Client: My target is a NIPSNAP domain-containing protein from an unclassified Mesorhizobium, possibly just one domain of it: MTGVVVIQIHHLRSGAEADFAGNFETDAVPVLIGASGRLLGAFITEHAENSFPRLPVRLSENVFIAVTGFDSPEAHASYEAAVAASPQWQAADVTWRTETLRLTPTSQSLLR

My starting design is a 79-residue minibinder: SDEELKELVIIAIAVLYGVESEEELEEFAEEVEEEGFDLEEIAEAVAPGLEERRRLTGSSMIYTDAEILKLWREYAANQ

In silico complex, binder last:
Amino acid sequence: MTGVVVIQIHHLRSGAEADFAGNFETDAVPVLIGASGRLLGAFITEHAENSFPRLPVRLSENVFIAVTGFDSPEAHASYEAAVAASPQWQAADVTWRTETLRLTPTSQSLLR
Amino acid sequence: SDEELKELVIIAIAVLYGVESEEELEEFAEEVEEEGFDLEEIAEAVAPGLEERRRLTGSSMIYTDAEILKLWREYAANQ
Repeated sequence: MTGVVVIQIHHLRSGAEADFAGNFETDAVPVLIGASGRLLGAFITEHAENSFPRLPVRLSENVFIAVTGFDSPEAHASYEAAVAASPQWQAADVTWRTETLRLTPTSQSLLR
Repeated sequence: SDEELKELVIIAIAVLYGVESEEELEEFAEEVEEEGFDLEEIAEAVAPGLEERRRLTGSSMIYTDAEILKLWREYAANQ
């Protein structure tokens, strides 16, 4: 994989998790594909107990995490612009914080 | 593919542990190694359960932290 991997962490209001996930699949994924992006996967919190390795987990947070891949940083920027312009995808109504982490080739090597 | 799913597992675990930057990802990798685990080995142990879940749910690519942590706990219990 020679492109970029982008991790986007949406912090949600409690109770919005399932609707946000459904809306993401319906409204955001087509925009992602249209920008030549790939959905590697997505995760939503259910506040599972964590006993391993006794490190902190996002137990008090309600997050939806999207992991996407792009051939270039420019393709990622096009996706972000298209999402911001989309009348269908309105993440801001239920999110109170969003972080975006774009992994470099060096950071991606830690995943091997 | 199998490799993409393994990468996804590692990313998911890191973000569930609060990683929000590349620096924190490096720190996370070090902490896991200090506990005596190999991230690649963990991914190999967890990814098959996620693949089966994907198959059973019609190939949905949306998972929960409970599913990932349960599979990881089962792996750790068999160390």

Where do they meet?

Consultant: The binder's first helix lies on a hydrophobic sheet surface that includes target I7, I9, F43, I65 and V67. Binder residues 61 to 65 pair backbone to backbone with target A42 and I44, while other contacts reach the target's loops around P56 and L111. Every structure and binding outcome here is computed, not measured.

Client: With the starting design as the reference, does L8R/E20M/R54M weaken the hold on the target?

Consultant: Yes, the predicted hold is reduced, and the candidate has no reliable placement. Binder L8 sits against target L40, G41, F43 and V67, and binder E20 forms a salt bridge with target R58. Burying a charge or losing that bridge could each hurt, whereas binder R54 only grazes target L40.

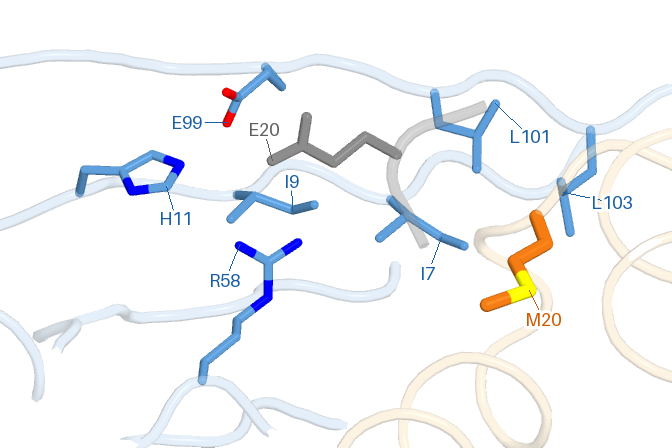
E20M overlaid on the earlier pose, with the old side chain gray, the new one orange, and target residues including R58 and E99 blue. Dashes in these pictures mark polar contacts in a single prediction; the description keeps to bonds found in a majority of the models.

Client: Where does E7Q/V15I/F37Q/Y63D stand?

Consultant: Behind the reference in predicted binding, with its position uncertain. Binder F37 and Y63 lose the rings that meet target F52 and F43, and isoleucine may crowd binder V15's space among target I7, I9 and I65. No single swap can be blamed.

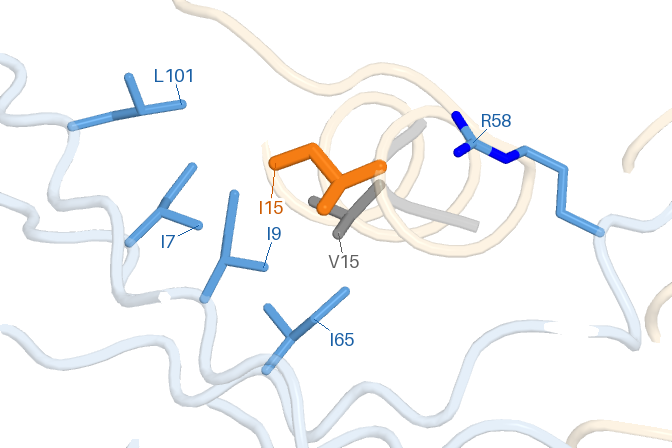
V15I among target I7, I9, R58 and I65.

Client: How does L8R/A76F change affinity?

Consultant: It probably lowers it, by the prediction, and no dependable pose emerges. Arginine again replaces a leucine in a hydrophobic patch, making L8R a suspect. However, enlarging binder A76 beside target F52 could also interfere.

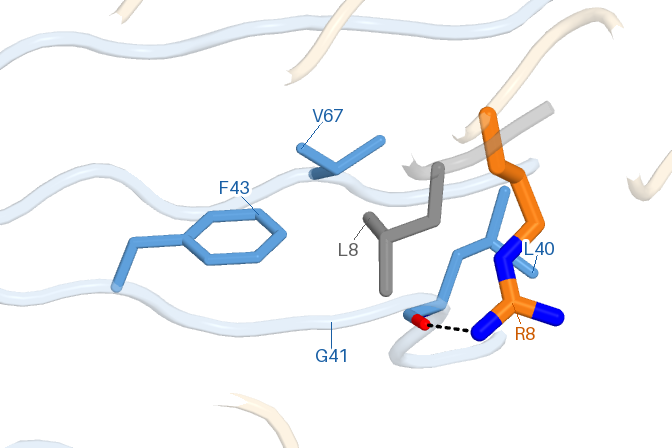
L8R beside target L40, G41, F43 and V67.

Client: Were the binder to carry S21F/F37T, how would it fare?

Consultant: Likely worse than the reference, according to the model, which cannot settle its placement. Binder S21 hardly reaches target L101, while binder F37 rests against target F52. Threonine may be too small to replace that aromatic contact.

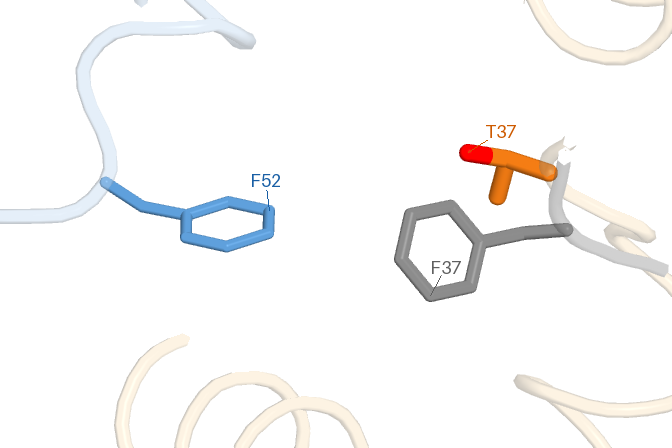
F37T beside target F52.

Client: Does E22D/T64I loosen the hold?

Consultant: Yes, the computed hold is weaker, and the new contacts are unresolved. Binder E22 hydrogen-bonds to target T104 and S107, which the shorter aspartate may struggle to reach. Binder T64, next to target I44 and E46, also loses its hydroxyl.

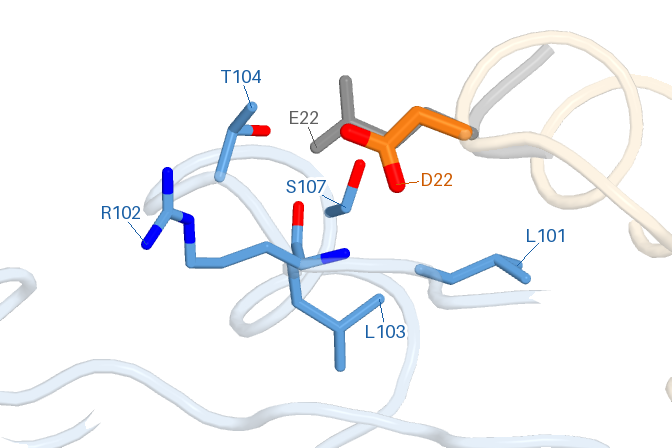
E22D near target L103, T104 and S107.

Client: Where does V19I/E22Y/L25Y rank?

Consultant: Behind the reference in modelled binding, without a trustworthy pose. Binder E22 and L25 both contact target S107, so two tyrosines might crowd that spot and disrupt the glutamate's hydrogen bonds. Binder V19 only skims target I9 and R58.

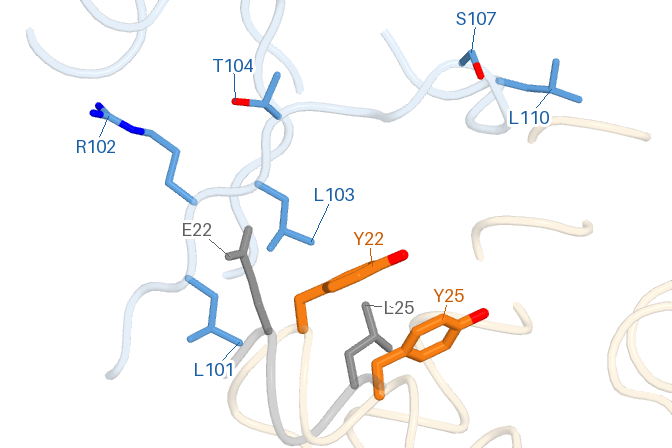
E22Y/L25Y near target T104, S107 and L110.

Client: What does L16F/Y17R/L25F/I68L do to affinity?

Consultant: It is predicted to raise it, so this candidate becomes the reference. Binder L16 offered a backbone hydrogen bond to target R58, whereas F16 nestles against target F43, V57 and I65. Binder F25 reaches beyond target S107 to L103, L110 and L111. Binder R17 keeps target L55 and P56 but loses V57, and binder L68 loses steady contact with target F43. Better hydrophobic coverage by the phenylalanines is a plausible explanation, though neither swap is isolated.

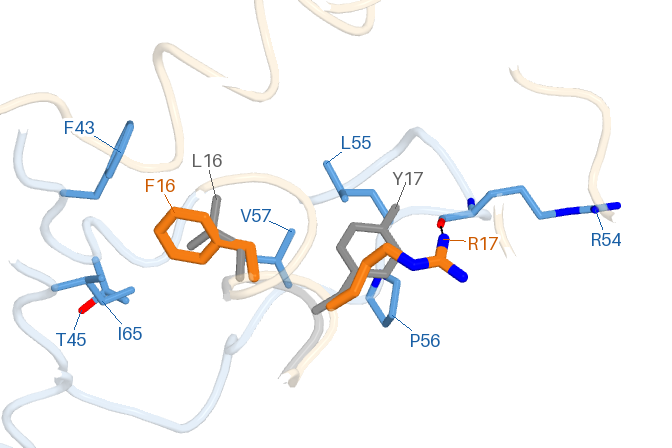
L16F/Y17R with target F43, L55, P56, V57 and I65.

Client: How would the binder fare with E7D/I13F/I62W/A66F?

Consultant: Likely worse than the new reference, the model says. Binder I62 fits against target A21, E25 and F64, but tryptophan gives up those contacts, perhaps because it is too bulky. Binder D7 keeps the salt bridge to target R112, binder F13 finds no lasting partner, and binder F66 adds target A48. Elsewhere, hydrogen bonds to target T104 and S107 are lost.

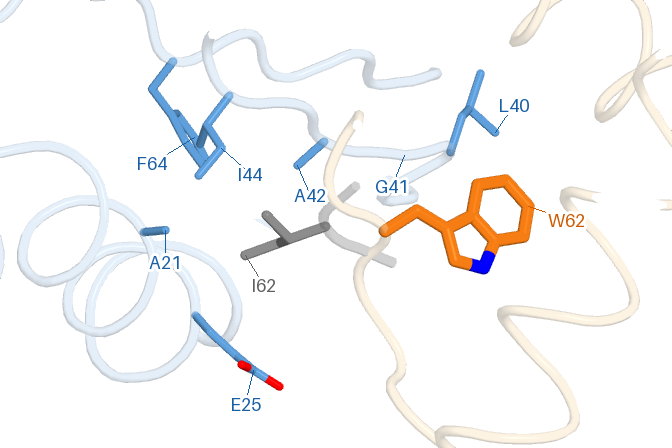
I62W with target A21, E25, A42 and F64.

Client: Does R17M/Y63I reduce the hold?

Consultant: Yes, the predicted hold drops sharply, leaving no clear pose. Binder Y63 pairs its backbone with target A42 and I44 and lays its ring against F43. Isoleucine suits a strand, so the missing ring may be the trouble, although binder R17's contacts with target L55 and P56 are also at stake.

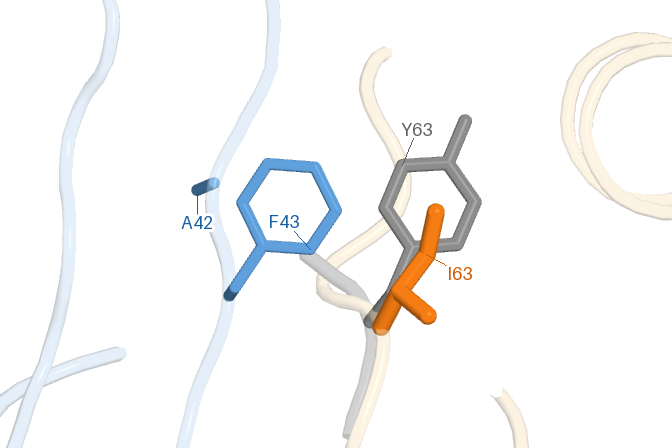
Y63I beside target A42 and F43.

Client: Where does F16T/E20F/M61F stand?

Consultant: Far behind the reference in predicted binding, and it cannot be placed reliably. It removes binder F16's ring from target F43, V57 and I65, and binder E20's charge from target R58. It also puts a rigid ring where flexible binder M61 follows target L39, L40 and G41. Any of these could matter.

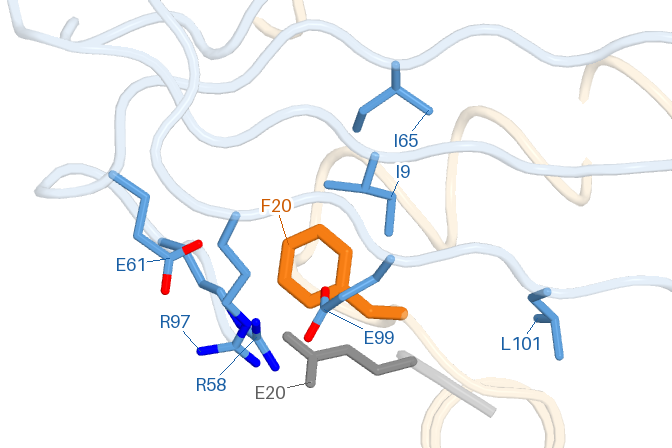
E20F near target R58, R97 and E99.

Client: How does L8W/T64K affect affinity?

Consultant: It is expected to lower it greatly, with the binding geometry left uncertain. Tryptophan is hydrophobic but may overfill binder L8's space by target F43 and V67. Lysine might attract target E46, yet it removes the binder T64 hydroxyl, a likely source of the existing hydrogen bond to that residue.

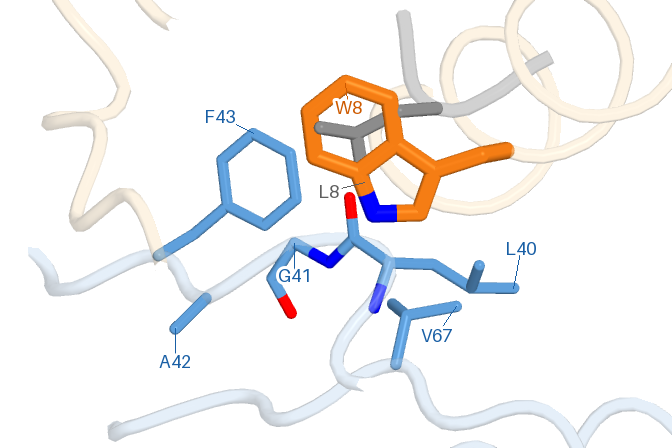
L8W beside target L40, G41, F43 and V67.

Client: Were it to carry M61R/Y63I, how would it do?

Consultant: Far worse than the reference in the prediction, with no credible pose. Binder M61 and Y63 both hydrogen-bond to the backbone of target A42. Adding charge beside target L39 and L40 while removing the ring from target F43 may undermine the packing that supports this pairing.

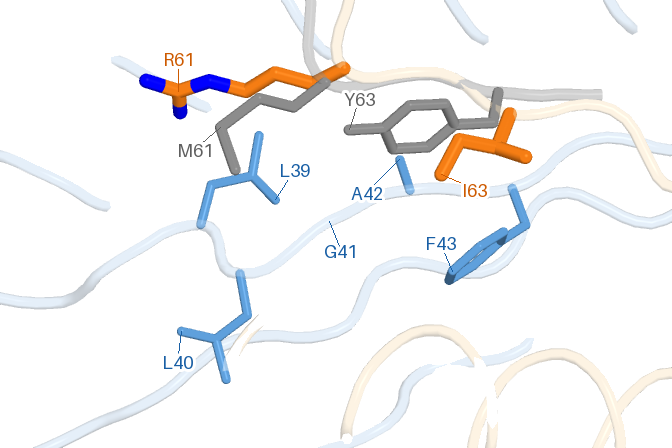
M61R/Y63I along target L39 to F43.

Client: Does D2S/D65N/R73N weaken the hold?

Consultant: No, the predicted hold becomes firmer, and this is now the reference. Binder N65 keeps the aspartate's hydrogen bonds to the backbone of target I44 and E46, without placing a negative charge beside E46. Binder N73 trades a hydrogen bond to target S51 for contact with F52, and binder position 2 stays off the interface. Reduced repulsion may explain the gain, but the three swaps come together.

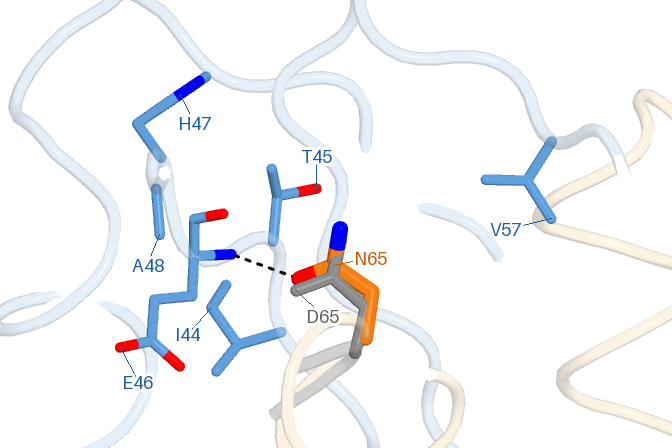
D65N beside target I44, T45 and E46.

Client: Where does Y63K/N73R rank?

Consultant: Far behind the reference in computed binding, with its contacts undetermined. N73R restores an arginine that earlier references accommodate, so suspicion falls on Y63K. Like aspartate and isoleucine at this position, lysine offers target F43 no aromatic ring.

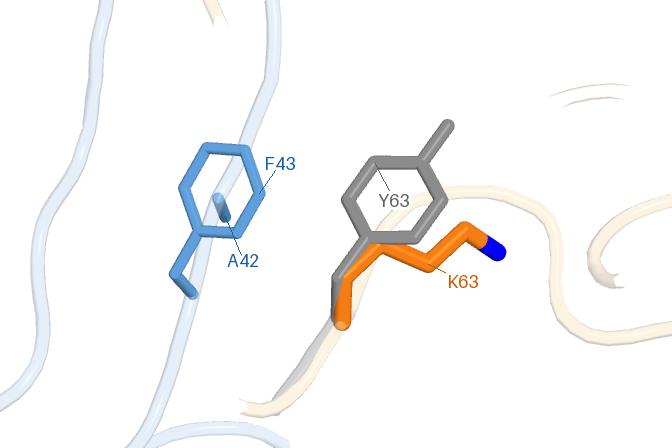
Y63K beside target A42 and F43.

Client: How does R17I/G18P/I62R change affinity?

Consultant: It probably lowers it greatly, by the model, and no convincing pose remains. Arginine brings length and charge into binder I62's largely hydrophobic niche by target A21, I44 and F64. Binder R17 and G18 hydrogen-bond to target P56 and R58, respectively, and a rigid proline could distort that turn.

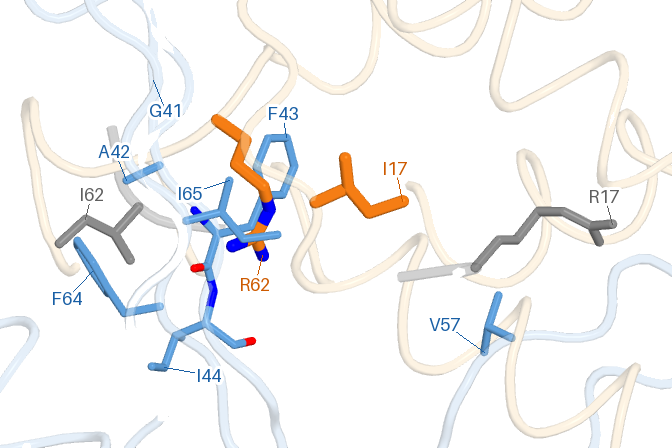
I62R and R17I overlaid on the earlier pose, with target A42, I44, V57 and F64.

Client: How would F37L/A77V fare?

Consultant: Likely worse than the reference, as modelled. Binder F37 now spans target R54, L55 and P56, but leucine retains only R54. Binder position 77 makes no steady contact either way. Thinner coverage of the loop is the likely cost, even though binder W72 picks up target F52.

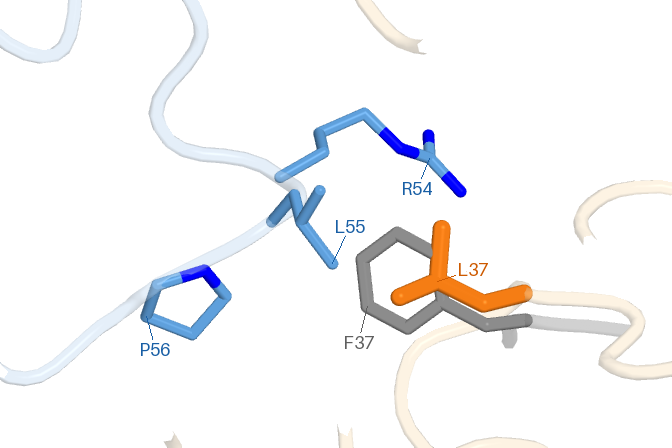
F37L beside target R54, L55 and P56.

Client: Does A12S/F28I/M61F reduce the hold?

Consultant: Yes, the predicted hold is much weaker, and the placement is unreliable. Serine adds polarity where binder A12 meets target F43, and phenylalanine again replaces the adaptable binder M61. Binder F28 only brushes target L111, though changing it could affect the binder's own fold.

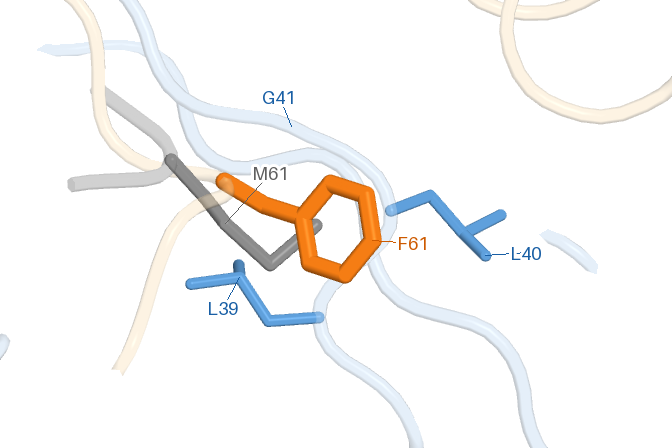
M61F beside target L39, L40 and G41.

Client: Where does F16Q/R17Y/L68V stand?

Consultant: Far behind the reference in predicted binding, with no well-defined pose. Binder F16 is surrounded by target F43, I44, V57, V63 and I65, probably a poor setting for polar glutamine. R17Y restores the starting residue, and valine may fall short of target F43, which binder L68 now touches.

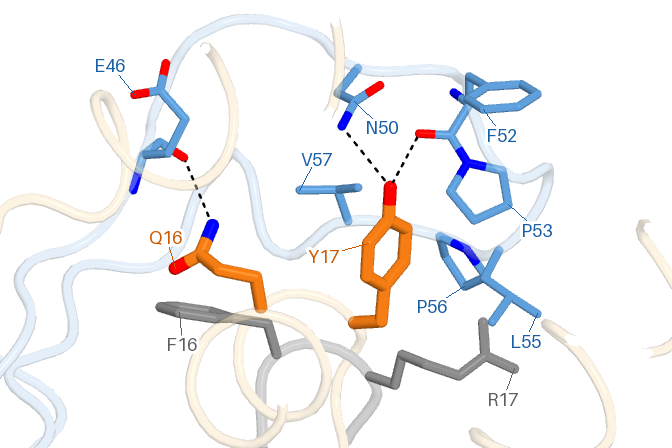
F16Q/R17Y near target F52, L55, P56 and V57.

Client: What does E4D/A76L do to affinity?

Consultant: It is predicted to raise it, making this candidate the reference. Binder position 4 exchanges a salt bridge with target R38 for contact with target L111, while binder position 76 has no steady partner before or after. Nearby packing shifts, with binder E7 gaining target L110 and binder L8 gaining target L111, which binder I10 and F25 lose. These mixed changes do not clearly explain the gain.

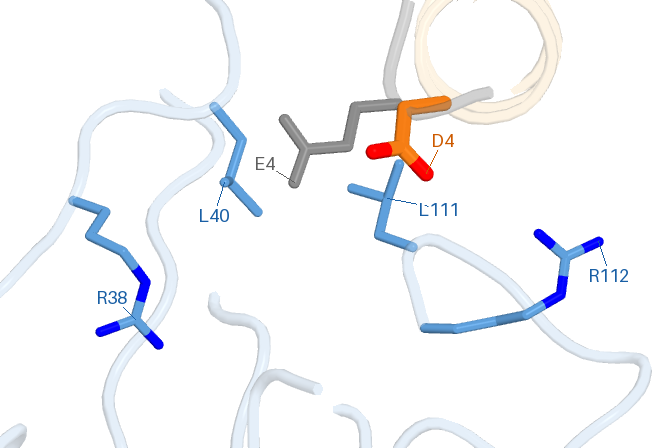
E4D with target R38, L40, L111 and R112.

Client: Which design is best overall?

Consultant: The one carrying D2S/E4D/L16F/Y17R/L25F/D65N/I68L/R73N/A76L. It is predicted to bind far better than the start, with a confidently modelled interface. Its sequence is: SSEDLKELVIIAIAVFRGVESEEEFEEFAEEVEEEGFDLEEIAEAVAPGLEERRRLTGSSMIYTNAELLKLWNEYLANQ

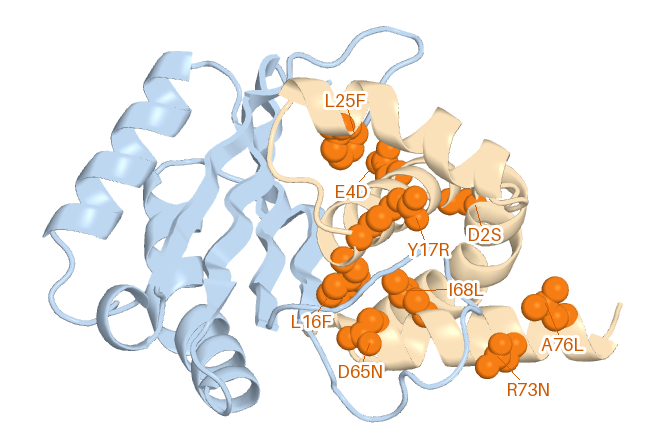
The whole final complex, with the target pale blue, the binder pale orange, and side chains that differ from the start as orange spheres.

Client: What does this target want from a binder?

Consultant: The predictions favor a hydrophobic helix face against the target's sheet, built from binder L8, I11, A12 and V15, with an aromatic F16 reaching target F43, V57 and I65. They also favor phenylalanine at binder 25, by target I7 and L110, and at binder 37, by target P56.

Alongside that, they favor a short strand paired with target A42 and I44. On the binder, that means flexible M61, branched I62 and aromatic Y63, followed by neutral, polar T64 and N65 hydrogen-bonding to target E46.

Because every candidate combines swaps, the rules for single positions are inferences. The predictions argue against charged or very bulky side chains at binder 8 and 62, polar ones at 16, smaller ones at 37, arginine or phenylalanine at 61, losing the ring at 63, and a negative charge at 65.